# Side-chain edits in a minibinder against HicA toxin

Target, the HicA toxin of a bacterial toxin-antitoxin system: MSARKHRHTLETIFAHPVSTNLDWKAVEHLVEYLGFEIEITKNNHAKIKAEDGSEVVVILPHHGSAIQSKDEVMKLRHFLEAQGIAPDSFEK

Starting binder, 64 residues: NDFMDLLRKVLKLLRKAGVPSSASAASIIKQALDIQRNNPNMSLDAILNIAKILIARDKKARKQ

This is the structural model for those sequences.
């Protein structure tokens, strides 16, 4: 059940066209599941860190639960790609 | 679904081994997930052992 939700979230991050309705709580659970660190910083930003020193800062929505910015979704996508997570590796 | 569990575990192996290149990490992850997709009855442990071999080969190649 949670693995199905994680896979769905991962597929949404890499969707075409770029999603404008990406649930932050789902993203938070996914990146924690994959072993990345999260720190919620000043001004409602989330810093996501990998052990190799890679990091990304995502601006969280002030209202609602969804990331609605294409730019923020692309930042998260690029962070995951830097970790070796790419559509070719998990799509059938 | 074993897909997400395999991904999580391969990422952990990469972290422990200190694989620094995103290209190397992507290649190893893709190979492990391809093996699972092409061999649905293969145990997770067997695939992880293959991933460890791929990581070791990558480290040896980088030293040469």
């Amino acid at each position: 059940m949670s693995a199905r939700k994680h896979r769905h979230t991962l597929e949404t991050i890499f969707a075409h066209p770029v999603s404008t309705n990406l649930d932050w709580k789902a993203v938070e659970h996914l990146v924690e599941y994959l072993g990345f660190e999260i720190e919620i910083t000043k001004n409602n930003h989330a810093k996501i860190k990998a052990e190799d020193g890679s990091e990304v800062v995502v601006i969280l929505p002030h209202h609602g639960s969804a990331i609605q910015s294409k730019d923020e979704v692309m930042k998260l996508r690029h962070f995951l790609e830097a970790q070796g997570i790419a559509p070719d590796s998990f799509e059938k | 679904n074993d897909f997400m569990d395999l991904l999580r575990k391969v990422l952990k192996l990469l972290r422990k081994a200190g694989v620094p290149s995103s290209a190397s990490a992507a290649s190893i992850i893709k190979q492990a997930l391809d093996i699972q997709r092409n061999n649905p009855n293969m145990s997770l442990d067997a695939i992880l052992n293959i991933a460890k071999i791929l990581i070791a080969r990558d480290k040896k190649a980088r030293k040469q």

The binder's first helix lies against a largely hydrophobic target surface that includes Leu10, Tyr33, Leu34, Ile85 and Phe90, with acidic Glu51 at its edge. Its second helix covers target Ala82, Gly84 and Ser89. None of these binders has been made or tested; all structures and binding effects are predictions.

## Round 1: L11Y and S22M

Binder Leu11 rests against target Leu34 and Ile85, and binder Ser22 against target Ala82. Together, L11Y and S22M probably impair binding severely, so the starting design stays. The variant cannot be placed reliably on the target. Tyrosine may be too bulky or polar for this hydrophobic spot, but either edit could be responsible.

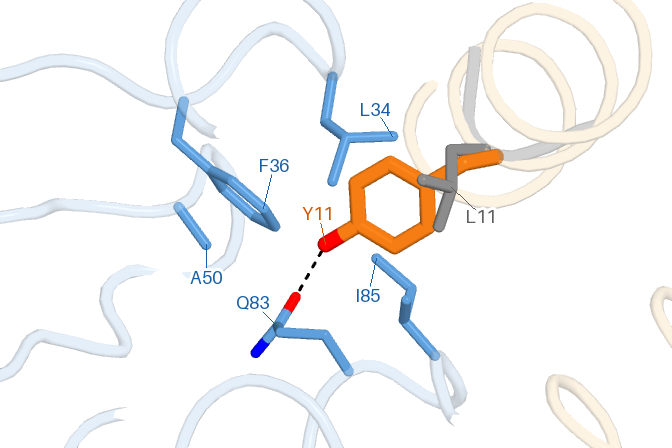
L11Y beside target Leu34 and Ile85, with the old side chain gray, the new one orange and target residues blue. In every panel, a dashed line is a polar contact in that particular model; the discussion ignores those that don't recur across predictions.

## Round 2: A25R

Binder Ala25, in helix 2, only grazes target Gln83 and Gly84. The prediction for A25R is favorable, and the edit is kept. Arginine forms a salt bridge with target Asp52 and hydrogen bonds to the backbone of target Ala82 and Gln83. Its length and positive charge likely engage partners that alanine cannot reach.

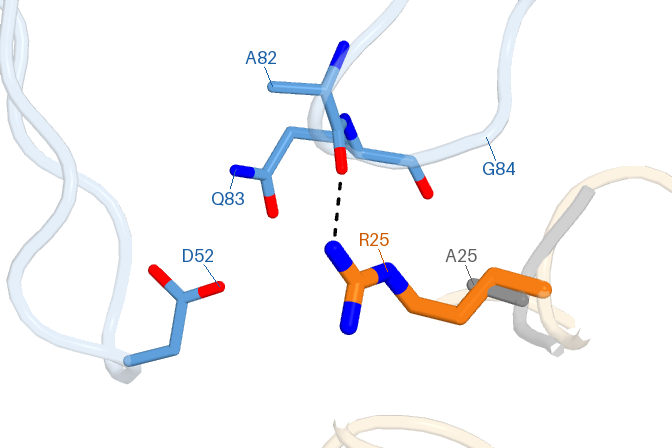
A25R beside target Asp52, Ala82 and Gln83.

## Round 3: D5Y and I29M

Binder Asp5 in helix 1 skims target Tyr33, while Ile29 in helix 2 sits on target Gly84. D5Y with I29M appears to impair predicted binding, and both are dropped. The tyrosine remains marginal, and the methionine hardly reaches target Gly84 or Ser89. Looser packing over the glycine may account for the loss.

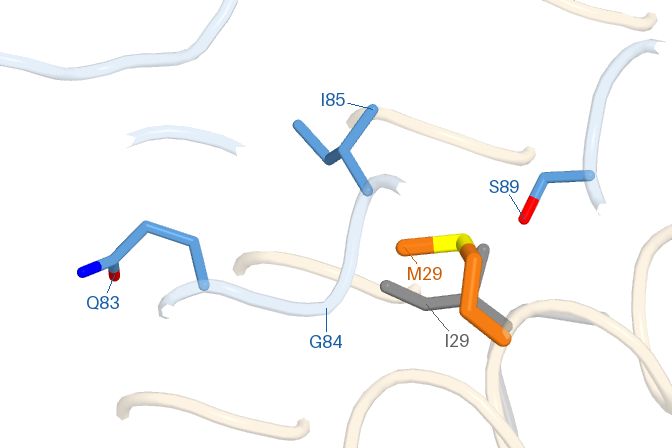
I29M beside target Gly84 and Ser89.

## Round 4: R15I and R25S

Binder Arg15 in helix 1 hydrogen bonds to the backbone of target Leu34, and binder Arg25 bridges to target Asp52. R15I with R25S probably weakens modelled binding greatly, so both arginines stay. Isoleucine touches target Glu51, while serine makes little contact. Losing both sets of polar bonds is the likely cause.

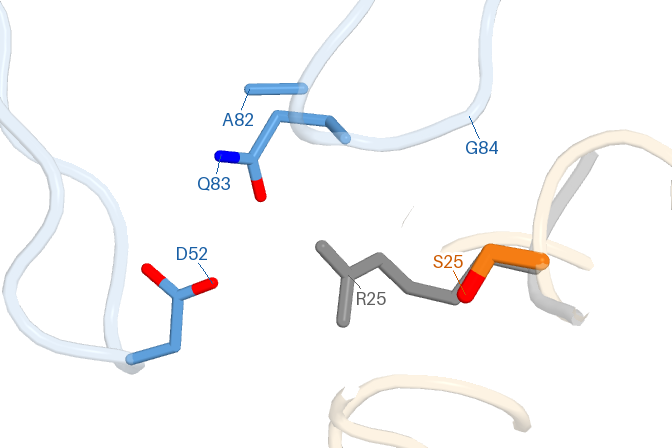
R25S beside target Asp52 and Gln83.

## Round 5: I29Y and K30E

In helix 2, binder Ile29 covers target Gly84, and binder Lys30 meets target Asp88 and Ser89. The prediction for I29Y with K30E is strongly unfavorable, and neither is kept. No dependable pose emerges. Glutamate might repel target Asp88, or tyrosine might crowd the target's backbone.

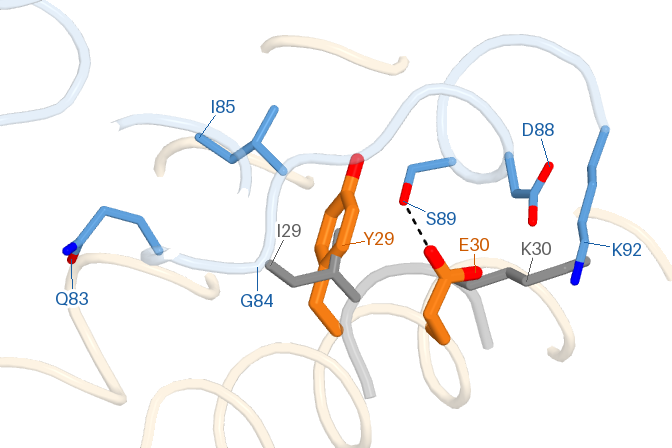
I29Y and K30E beside target Gly84, Asp88 and Ser89.

## Round 6: D2S and L33K

Binder Asp2 has no lasting target contact, while Leu33 in helix 2 leans on target Ser89. D2S with L33K appears to impair predicted binding, leaving the best design so far unchanged. Lysine hydrogen bonds to the backbone of target Ala86, and binder Phe3 trades target Arg7 and Phe90 for Pro87 and Asp88. The new bond may not repay the lost aromatic packing.

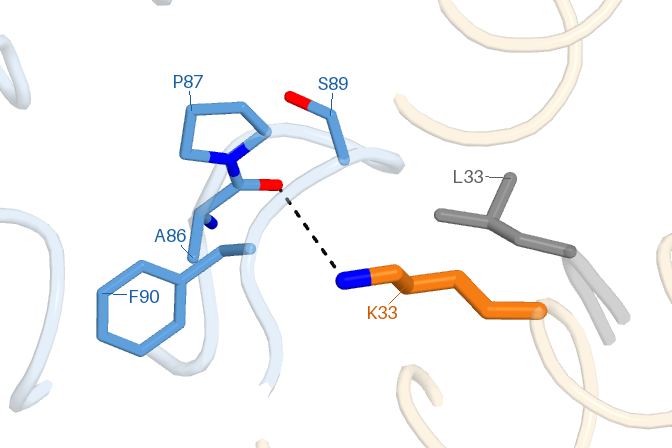
L33K beside target Ala86, Ser89 and Phe90.

## Round 7: D2S and L33A

The same binder positions change, with alanine now replacing the leucine against target Ser89. D2S with L33A probably improves modelled binding, and both carry forward. Alanine retains that contact, and binder Phe3 loses target Arg7 but keeps Phe90. Since round 6 shares D2S, the difference between the two lies at position 33, where a small side chain seems easier to accommodate.

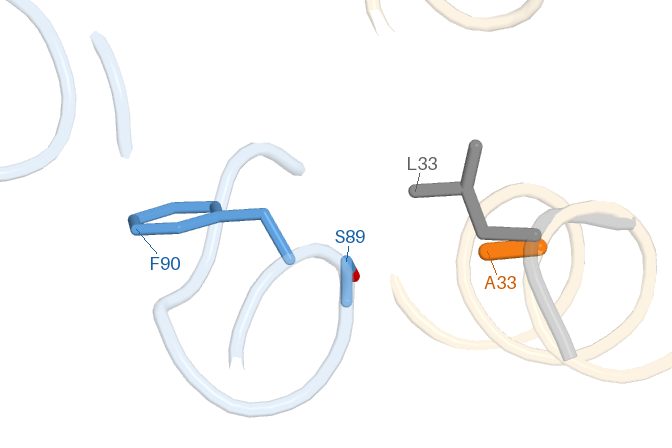
L33A beside target Ser89 and Phe90.

## Round 8: R25H

Binder Arg25 links to target Asp52 and the backbone of Ala82 and Gln83. R25H is computed to be unfavorable, so arginine stays. Histidine keeps only the contacts with target Gln83. Shorter and mostly uncharged, it is likely a poor partner for the aspartate.

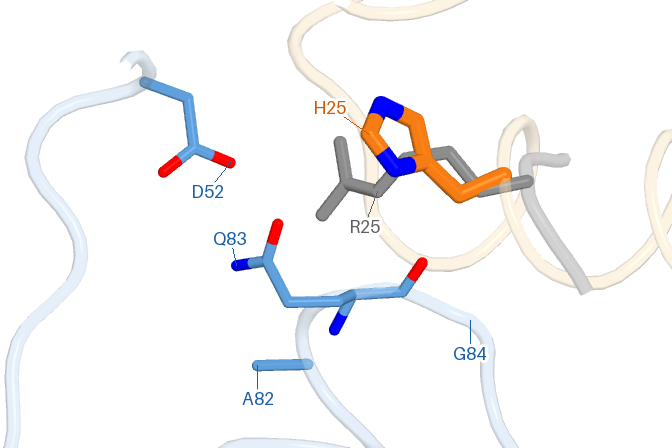
R25H beside target Asp52, Ala82 and Gln83.

## Round 9: N1F, A26D and L44K

Binder Ala26 in helix 2 lies on target Gly84, whereas binder Asn1 and Leu44 make no steady contact. N1F, A26D and L44K together probably impair modelled binding badly and are discarded. Only the aspartate touches the target, still at Gly84. The contacts do not explain the loss, though a negative charge near target Asp88 is a suspect.

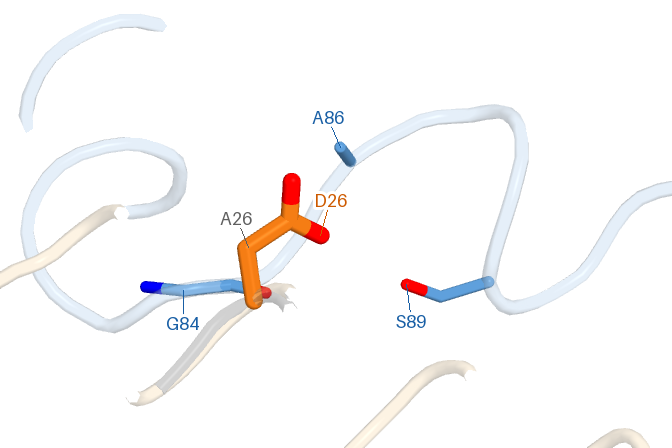
A26D beside target Gly84, Ala86 and Ser89.

## Round 10: R8D

Binder Arg8 in helix 1 stretches across target Tyr33 and Leu34. The prediction for R8D is strongly unfavorable, and arginine stays. Aspartate reaches only the tyrosine, the pose shifts, and binder Leu11 and Arg15 lose contacts with target Ile85 and Leu34, respectively. A long, positive side chain here may help seat the helix.

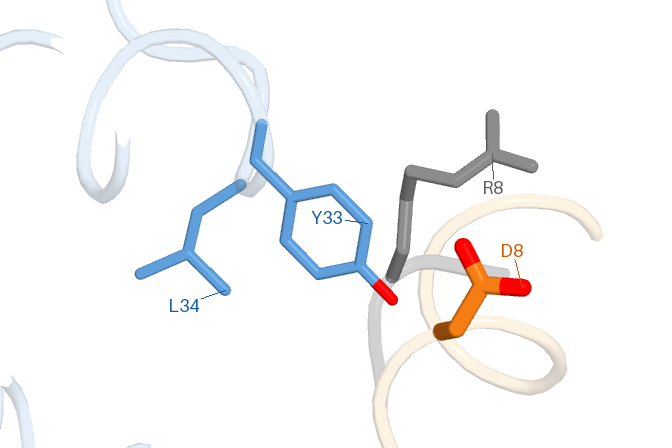
R8D beside target Tyr33 and Leu34.

## Round 11: P20R, I53E and K63A

Binder Pro20 lies in a loop and Ile53 and Lys63 in helix 3, none in steady contact with the target. P20R, I53E and K63A together appear to improve predicted binding, and all join the best design so far. Binder Arg20 just brushes target Asp52, and binder Arg25 swaps its backbone hydrogen bonds for one to the target Gln83 side chain. Extra positive charge near the acidic loop may help, but no edit can be credited alone.

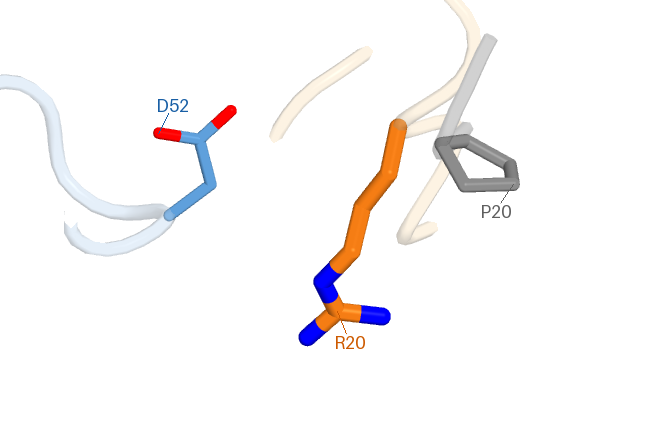
P20R beside target Asp52.

## Round 12: L11F and S22M

Binder Leu11 contacts target Leu34 and Ile85, and binder Ser22 contacts target Ala82. L11F with S22M probably impairs modelled binding, and both are dropped. Phenylalanine exchanges target Leu34 for Gln83, methionine adds target Glu81, and binder Ile29 leaves target Gly84. Added bulk may disturb the fit, as in round 1, though both rounds include S22M.

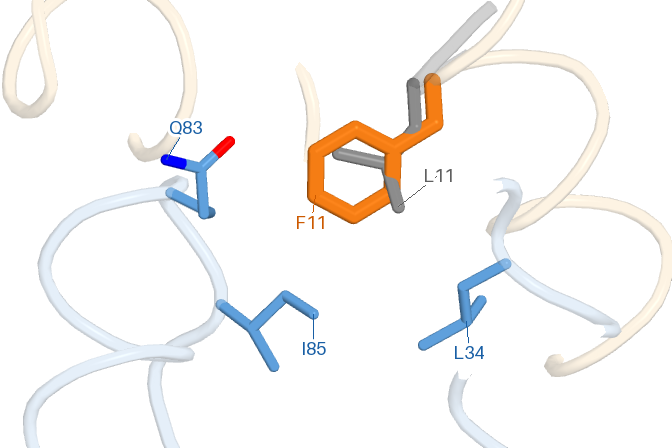
L11F beside target Leu34, Gln83 and Ile85.

## Round 13: R25I and A26R

Binder Arg25 hydrogen bonds to target Gln83, while binder Ala26 sits on target Gly84. R25I with A26R has essentially no predicted effect and is not adopted. Isoleucine settles on target Gly84, and the new arginine forms a salt bridge with target Asp88. That bridge may offset the lost hydrogen bond.

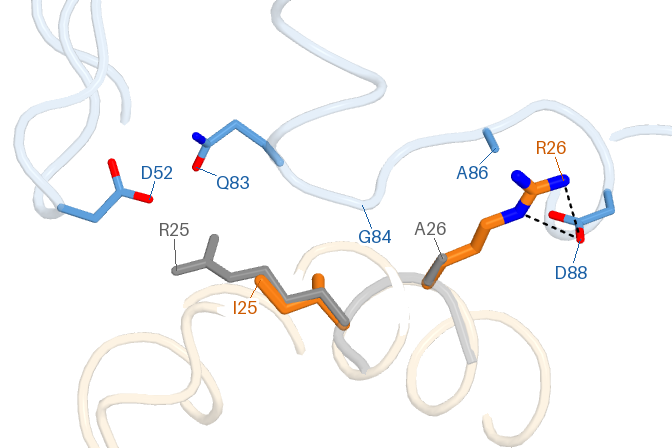
R25I and A26R beside target Gln83, Gly84 and Asp88.

## Round 14: M4L and R8K

In helix 1, binder Met4 touches target Ala3, His6, Arg7 and Leu10, and binder Arg8 touches target Tyr33. M4L with R8K appears to leave predicted binding about the same, so the best design so far stands. Both replacements keep those contacts, and leucine adds target Tyr33. Preserving hydrophobicity at one position and a long cation at the other likely suffices.

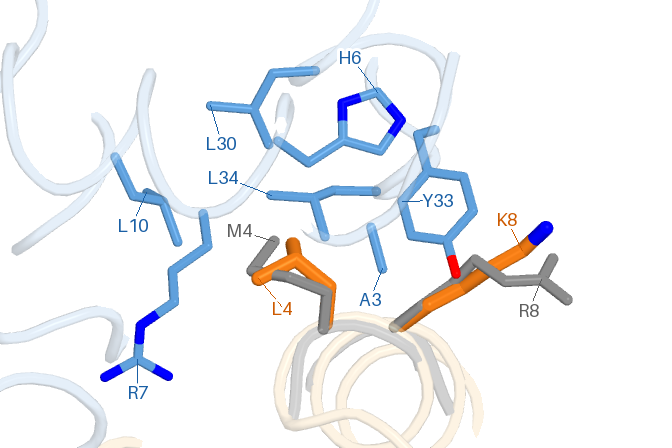
M4L and R8K beside target His6, Leu10 and Tyr33.

## Round 15: L11V, A26L and K30R

Binder Leu11 spans target Leu34 and Ile85, while binder Ala26 and Lys30 meet target Gly84 and Asp88, respectively. L11V, A26L and K30R together probably weaken modelled binding sharply, and none is kept. Valine loses target Leu34, the new leucine adds target Ser89, and arginine stays on target Asp88. A gap at position 11 or crowding at 26 could be responsible.

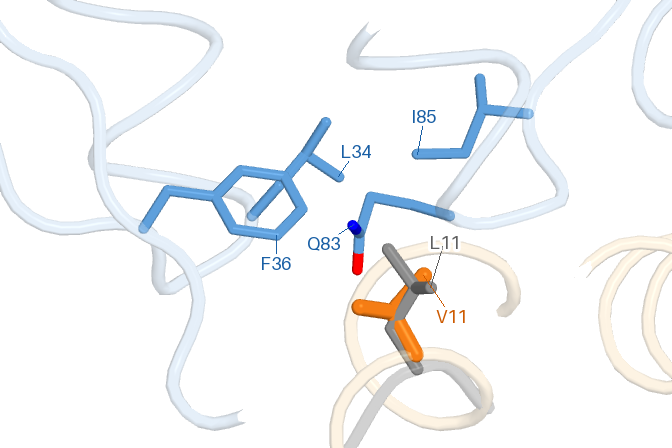
L11V beside target Leu34 and Ile85.

## Round 16: D5L, R8L and R25E

Binder Asp5 grazes target Tyr33, binder Arg8 rests on it, and binder Arg25 bonds to target Gln83. The prediction for D5L, R8L and R25E together is strongly unfavorable, and they are dropped. There is no reliable pose to interpret. Removing two arginines and placing glutamate near target Asp52 plausibly spoils the charge match.

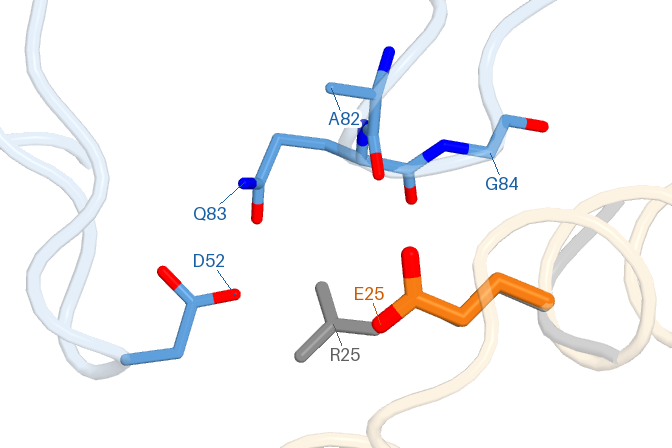
R25E laid onto the earlier design's pose, beside target Asp52 and Gln83.

## The best design overall

The design from round 11 carries D2S, P20R, A25R, L33A, I53E and K63A. It is predicted to bind far better than the start, with a confidently modelled interface.

Final sequence: NSFMDLLRKVLKLLRKAGVRSSASRASIIKQAADIQRNNPNMSLDAILNIAKELIARDKKARAQ

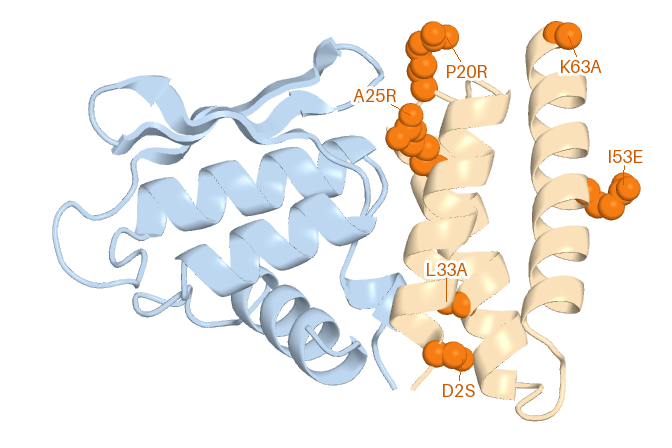
The final complex, with the target pale blue, the binder pale orange and side chains that differ from the start as orange spheres.

## What HicA wants from a binder

On binder helix 1, the predictions favor hydrophobic side chains at positions 3, 4, 7 and 11, covering target Phe90, Leu10, Leu34 and Ile85. Leucine looks best at 11, although its alternatives all come with other edits. Position 8 suits a long, positive residue over target Tyr33, and arginine at 15 supplies a hydrogen bond to the target's backbone.

On helix 2, they favor arginine at 25, near target Gln83 and Asp52, though arginine at 26 may compensate by reaching target Asp88. Binder Ala26 and Ile29 cover target Gly84, binder Lys30 meets target Asp88, and small residues suit positions 22 and 33.

The predictions argue against aspartate at binder position 8 and histidine at 25. Less certainly, because the edits come in combination, they also disfavor acidic residues at 25, 26 and 30, aromatic rings at 11 and 29, and lysine at 33.